Target, an ACR family protein from Pseudomonadota: MLARVRACGAWALCALFAVPAWAETLPRQTVTLDDGRHEHTLYVEVARTASERARGLMERESLAENAGMLFLYDREQPSSNAYWMYKTRIPLDIAFIGGDGVIRSLRTMPPCHATSSRDCPVYPAGAPFRAALEANAGYFDAHDLAVGDRVDLSAWLAP

Starting minibinder, 65 residues: QEFLFMILMKMTEKELDELEDKMFELWLERLEKLDKEGDEKEIDEVEDFYNAFRKMAKEVHKLRQ

Co-folded model of the target and the binder:
């Protein structure tokens, strides 16, 4: 047993994998969006659990041009379900997407610098939805993506 | 739940706002830890407690208007 050498190496490997919590991101995957003419690719973190969705993009300093976050739900959410920008430092666009992959609502959400969450505006979906997709503010307009366009959710929402 | 509601009714608006923000942060930190540990029953209990707290806080704000 090479315990002394492997123990030293194991400690080094453990230290290399001990990333501080503030540096952790969810694994990135690709999502395809279709504006009726062209397909676009976003590189997204996928939030599935209640804690992942609640954390969202809070406290991020930046979001790469073609990066975003896809929020997934096990069942359809009511139109009154709202997102907020509490502790969110970057401006975002959000698309609320049906189980059929159709964008049903789009909102632009400025950052919120308030110290109390009650002073941060909320953004109701305005339509029932199965997923939400956040990207940098201006992303959807810059790519001619609008309500009625499609997001390919087939990797996550099997028929 | 009646005991928690009574405590919230005795707080000032500022105190309740600060408590709500702290409870959100503690709830989120607790759930993130539990998600890593895989304890689904405790996850459900923590979520139920936080949802009850939010409902009570919302009712307290409504009664003060």
């Amino acid at each position: 047993m090479l315990a002394r050498v492997r123990a030293c190496g194991a400690w080094a490997l453990c230290a290399l994998f001990a990333v501080p919590a503030w540096a952790e991101t969810l694994p990135r995957q690709t999502v395809t969006l279709d504006d009726g003419r062209h397909e676009h690719t976003l590189y997204v973190e996928v939030a599935r659990t209640a804690s992942e969705r609640a954390r969202g993009l809070m406290e991020r300093e930046s979001l790469a041009e073609n990066a975003g976050m896809l929020f997934l739900y096990d069942r359809e959410q009511p139109s009154s379900n709202a997102y907020w920008m509490y502790k969110t430092r970057i401006p975002l666009d959000i698309a609320f997407i049906g189980g059929d992959g159709v964008i049903r609502s789009l909102r632009t959400m400025p950052p919120c610098h308030a110290t109390s969450s009650r002073d941060c505006p909320v953004y109701p979906a305005g339509a029932p939805f199965r997923a939400a997709l956040e990207a940098n503010a201006g992303y959807f307009d810059a790519h001619d993506l609008a309500v009625g366009d499609r997001v390919d959710l087939s990797a996550w929402l099997a028929p | 739940q009646e005991f928690l509601f009574m405590i919230l009714m005795k707080m000032t608006e500022k105190e309740l706002d600060e408590l709500e923000d702290k409870m959100f942060e503690l709830w989120l930190e607790r759930l993130e830890k539990l998600d890593k540990e895989g304890d689904e029953k405790e996850i459900d209990e923590v979520e139920d407690f936080y949802n009850a707290f939010r409902k009570m806080a919302k009712e307290v704000h409504k009664l003060r208007q």

The target site included a helical stretch from A50 to R55, loop residues M58, W84, Y86 and K87, and the segment from T115 to D119. The binder initially met it mainly with its second helix. All structures and binding outcomes here were computed, and none was measured. Each design was made from, and compared with, the best so far, called the template.

## Design 1: position 22

K to E at position 22 was predicted to leave the binder weaker. Binder K22, in helix 2, had no consistent target contact, yet the variant could not be placed reliably. The contacts did not explain this.

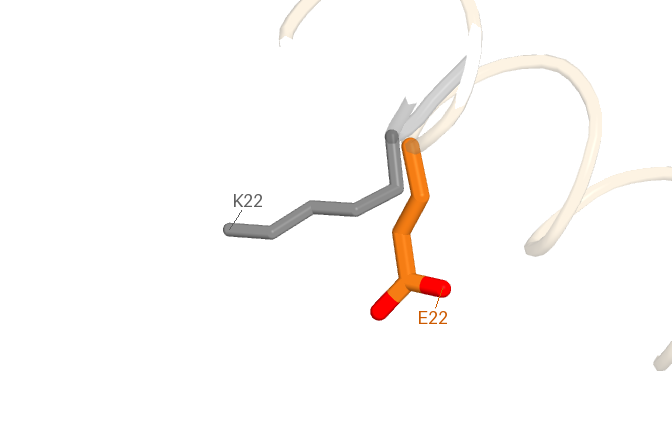
K to E at position 22, with no target residue near enough to draw; close-ups show old side chains gray, new ones orange and target residues blue. Each close-up shows one of several predicted models, with close polar atoms joined by dashes; the text counts only contacts that most of the models share.

## Design 2: positions 27, 31 and 61

With W to L at position 27, L to A at 31 and H to E at 61, predicted binding trailed the template's by far. The original side chains had touched target A54, S51 and R118, respectively. No dependable pose emerged, and no single change could be blamed.

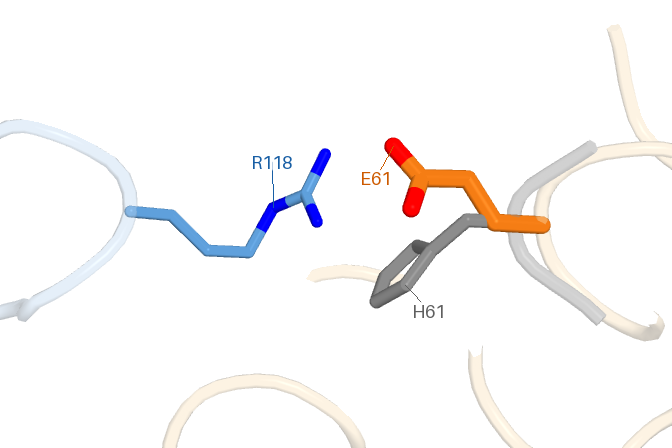
H to E at position 61 near target R118, overlaid on the template's pose.

## Design 3: position 32

The predicted effect of E to K at position 32 was that binding got neither stronger nor weaker. The salt bridge to target R55 gave way to contact with target S51. Binder E20 gained a salt bridge to target R118, perhaps compensating. The template stayed.

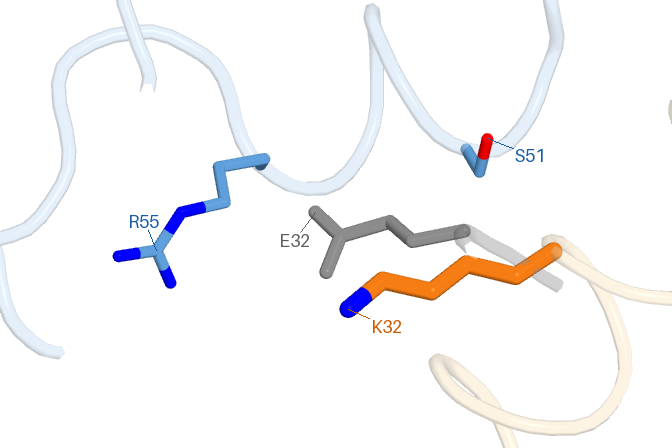
E to K at position 32, with target S51 and R55.

## Design 4: position 61

Due to H to F at position 61, the modelled interaction was reinforced. This loop residue lost its hydrogen bond to target R118 but still lay against it, suggesting that a nonpolar surface suited the arginine's long side chain. The pose also shifted, pairing binder E20 with R118. This became the template.

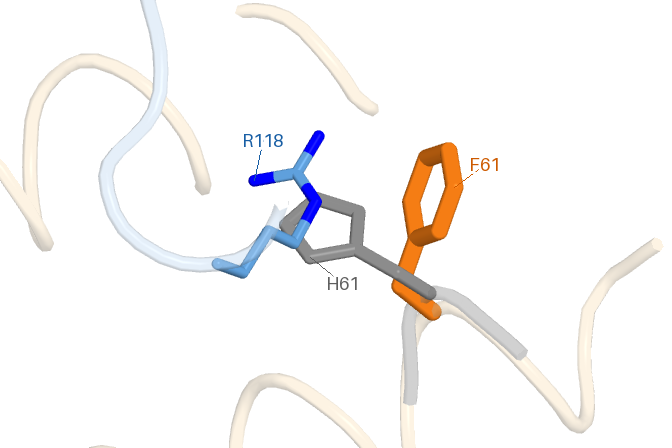
H to F at position 61 beside target R118, with the old binder overlaid on the new pose.

## Design 5: position 17

D to E at position 17 yielded a binder expected to grip the target less firmly. Binder D17 had formed a salt bridge with target R118, whereas E17 only rested against target S116 and R118. The longer side chain probably misplaced the charge.

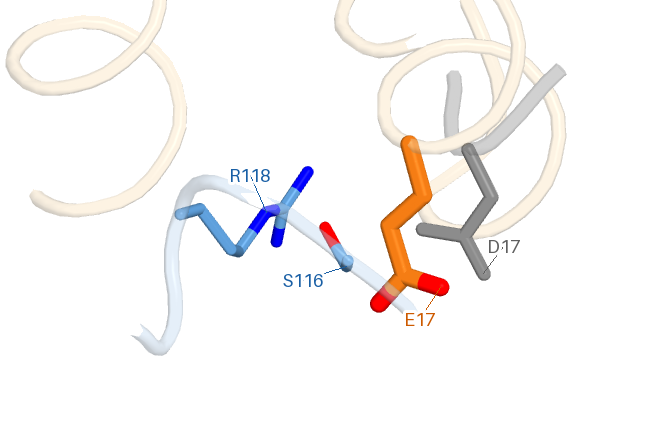
D to E at position 17, with target S116 and R118.

## Design 6: position 61

F to M at position 61 left an equally good binder in the prediction. Methionine also lay against target R118, so nonpolar contact seemed to matter more than an aromatic ring. The template kept F61.

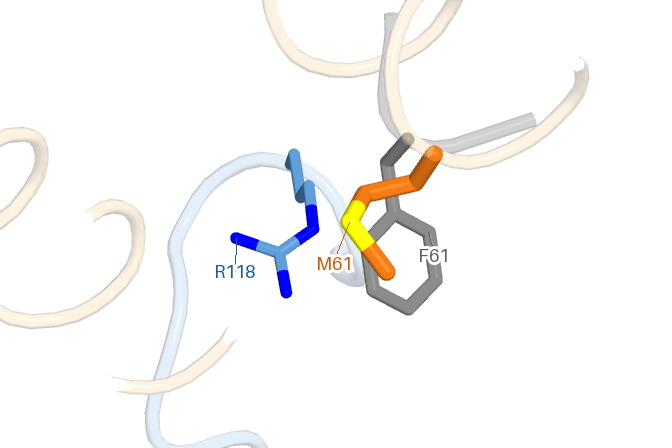
F to M at position 61, with target R118.

## Design 7: positions 17, 24 and 50

With D to W at position 17, F to I at 24 and Y to D at 50, computed binding fell far behind the template's. Binder D17 had paired with target R118, F24 had covered target M58, W84, Y86 and K87, and binder Y50, in helix 3, had touched W84. Losing a charge pair and both rings plausibly left the binder without a settled pose.

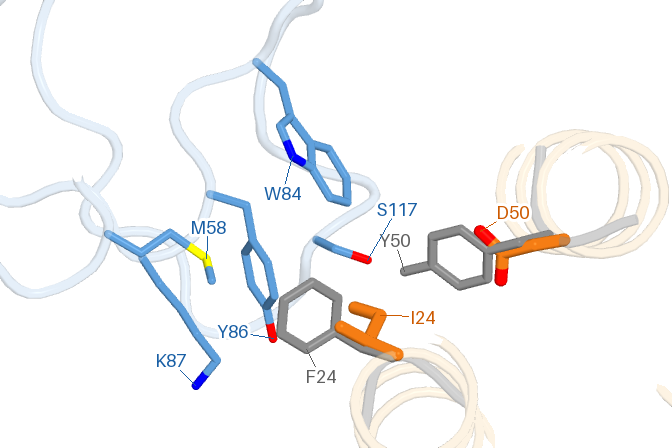
F to I at position 24 and Y to D at 50, overlaid on the template's pose near target M58, W84, Y86 and K87.

## Design 8: position 20

The predicted effect of E to R at position 20 was that binding got much weaker. Binder E20 had lain against target R118 and formed a salt bridge with it. The variant had no reliable pose, probably because attraction had become repulsion.

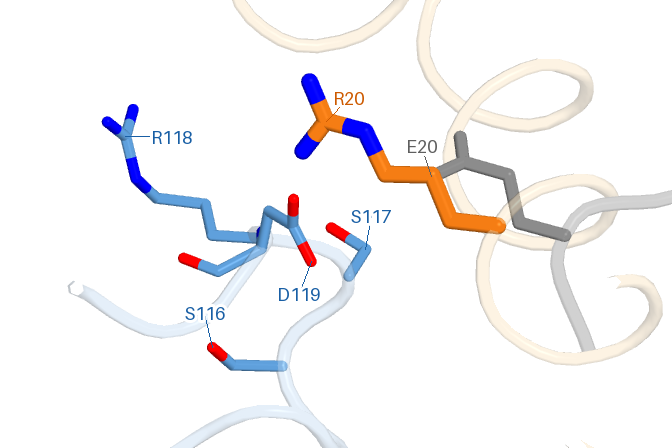
E to R at position 20, with target S116, S117, R118 and D119.

## Design 9: position 44

After D to N at position 44, the modelled interaction was about as strong as before. Binder D44, in helix 3, had no stable contact in this template, and N44 only grazed target R75 in a shifted pose. The change was not kept.

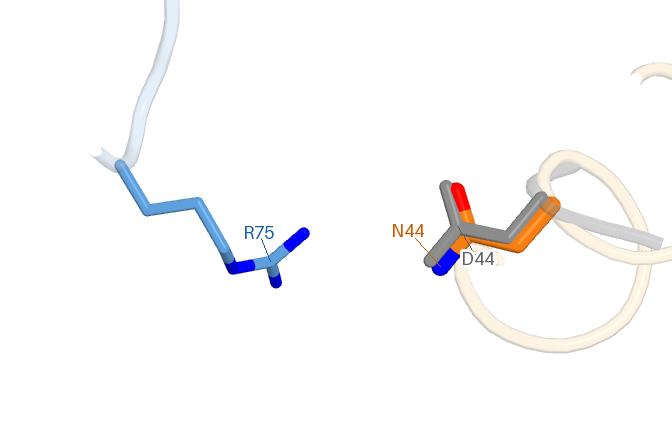
D to N at position 44, with target R75.

## Design 10: position 31

L to Y at position 31 yielded a binder predicted to hold the target less firmly. Tyrosine retained leucine's contacts with target A50 and S51 and added A54, but the pose moved. The larger ring may have pushed the binder from a better fit.

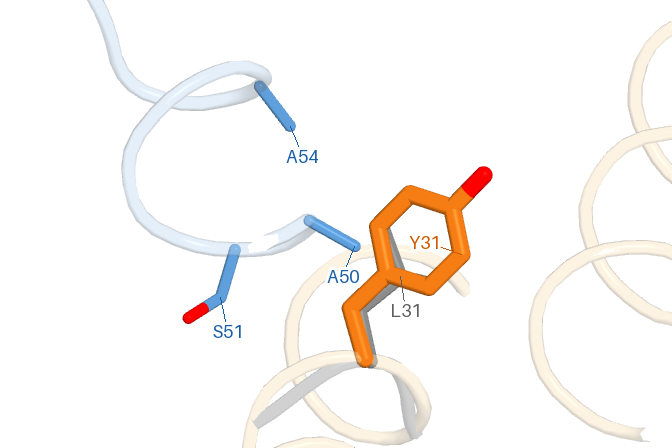
L to Y at position 31, with target A50, S51 and A54.

## Design 11: position 24

F to Y at position 24 was predicted to leave the binder weaker. The ring still met target M58, W84 and Y86 but lost K87. The added hydroxyl may have been poorly accommodated in this largely nonpolar patch.

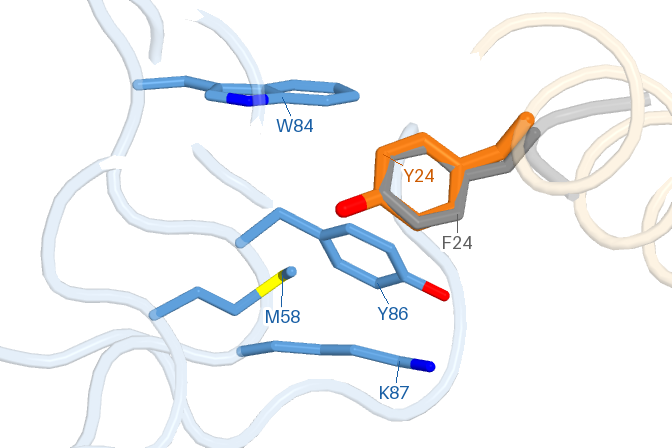
F to Y at position 24, with target M58, W84, Y86 and K87.

## Design 12: positions 31, 32 and 54

With L to S at position 31, E to D at 32 and R to V at 54, expected binding trailed the template's badly. Binder L31 had touched target A50 and S51, E32 had paired with target R55, and binder R54 had rested on target W84. All three became shorter, perhaps losing reach, and no trustworthy pose was found.

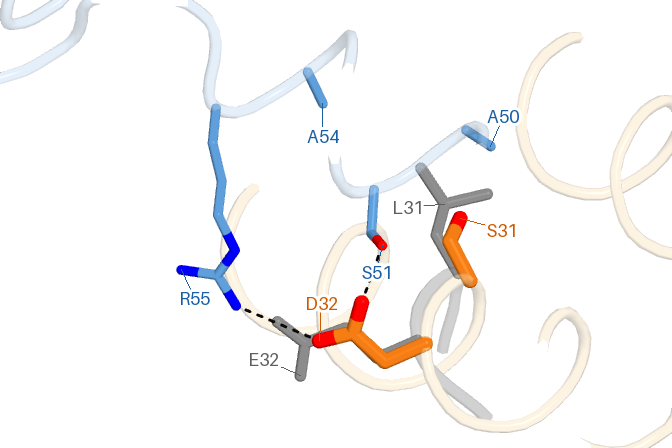
L to S at position 31 and E to D at 32, with target A50, S51, A54 and R55.

## Design 13: positions 7, 17 and 27

With I to K at position 7, D to T at 17 and W to Y at 27, binding was predicted to get stronger. Position 7, in helix 1, stayed out of contact, and binder Y27 only brushed target A54, where tryptophan had packed. Binder T17 traded the salt bridge with target R118 for a hydrogen bond and touched target S116, to which binder E20 now hydrogen-bonded. Credit could not be divided, and all three entered the template.

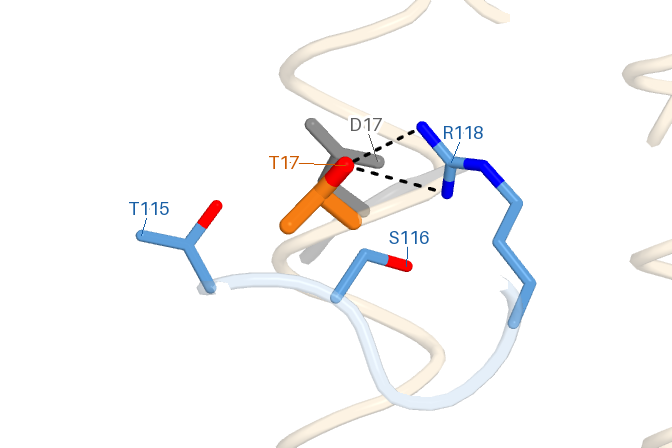
D to T at position 17, with target T115, S116 and R118.

## Design 14: position 57

Due to A to P at position 57, the computed interaction was strengthened. Neither residue made lasting target contact, so proline may have acted by stiffening the binder's loop. Binder T17 lost its hydrogen bond to target R118 but reached T115, and binder E20 gained a hydrogen bond to the backbone of target S117. This became the template.

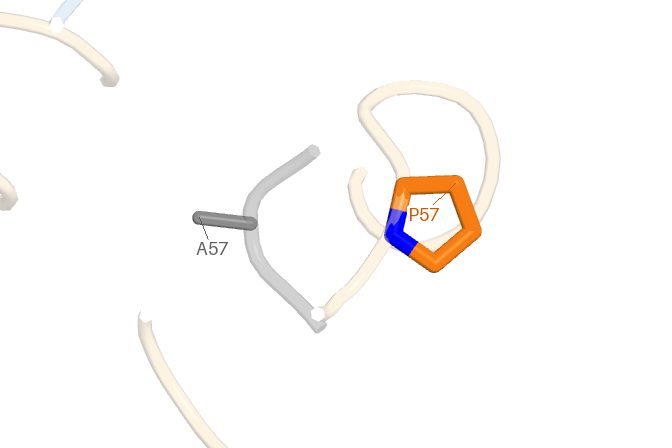
A to P at position 57, with the old binder overlaid on the new pose and no target residue near enough to draw.

## Design 15: positions 21, 53 and 58

D to W at position 21, F to N at 53 and K to N at 58 yielded a binder expected to grip far less firmly. Binder W21 touched target Y86 and K87 but lacked aspartate's salt bridge to K87. Binder N53 lost phenylalanine's hold on target R118, and N58 lost lysine's pairing with target D119. The E20 bridge to R118 also vanished. These losses probably added up.

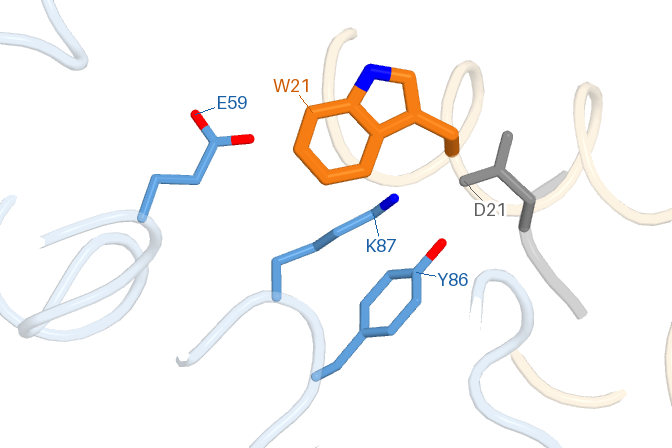
D to W at position 21, with target E59, Y86 and K87.

## Design 16: position 28

L to Y at position 28 left a weaker binder in the prediction. Leucine had rested on target A54, while tyrosine met target S51 and R55 instead. Binder T17 and E20 also lost packing along target T115 to S117, suggesting that the bulk disturbed the fit farther along the helix.

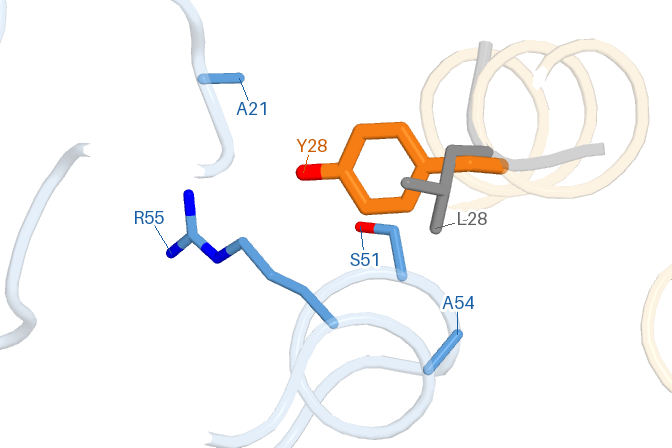
L to Y at position 28, with target A21, S51, A54 and R55.

## Design 17: position 64

With R to Q at position 64, predicted binding resembled the template's. Neither side chain at this loop position engaged the target steadily, and the template stayed.

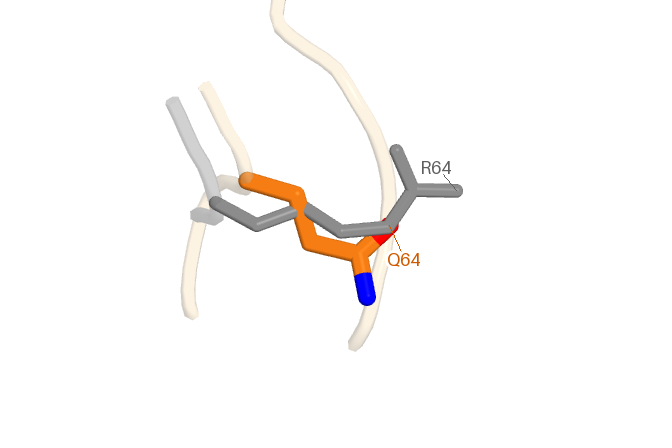
R to Q at position 64, with no target residue near enough to draw.

## Design 18: positions 17, 24 and 54

The effect of T to H at position 17, F to T at 24 and R to F at 54 was that predicted binding got much weaker. Binder H17 kept target T115 but lost S116. Binder T24 kept only target Y86, losing M58 and K87. Binder F54 left target W84, and its backbone hydrogen-bonded to target S117. The new contacts apparently could not replace the lost packing, though no change was tested alone.

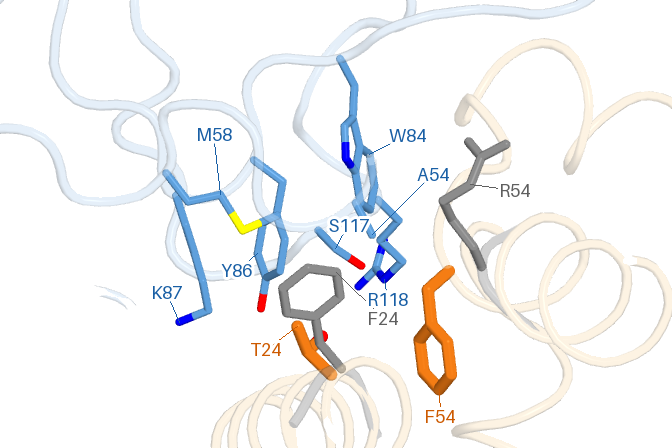
F to T at position 24 and R to F at 54, with target residues including M58, W84, Y86, K87 and S117.

## What the target wanted

The best was design 14, carrying K7, T17, Y27, P57 and F61, with a confidently modelled interface and far better predicted binding than the start.

Final sequence: QEFLFMKLMKMTEKELTELEDKMFELYLERLEKLDKEGDEKEIDEVEDFYNAFRKMPKEVFKLRQ

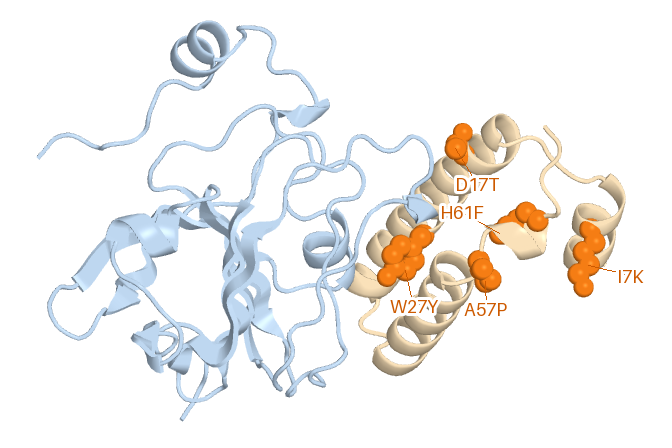
The final complex, with the target pale blue, the binder pale orange and changed side chains as orange spheres.

The predictions favored surrounding target R118 with an acid at binder position 20 and a nonpolar side chain, F or M, at 61, alongside binder F53 and K58. They favored phenylalanine at 24 against target M58, Y86 and K87, leucines at 28 and 31 against the target helix, and proline at 57. Threonine suited 17, though it was tested only with other changes.

Binder D21 and K58 paired with target K87 and D119, and binder Y50 and R54 covered target W84, but none was tested alone. Binder D35 hydrogen-bonded to target T49 and S51 and was never varied. Positions 32, 44 and 64 tolerated the single changes tried.

The predictions argued against arginine at 20, glutamate at 17 or 22, tyrosine at 24, 28 or 31, and shrinking several contacting side chains at once.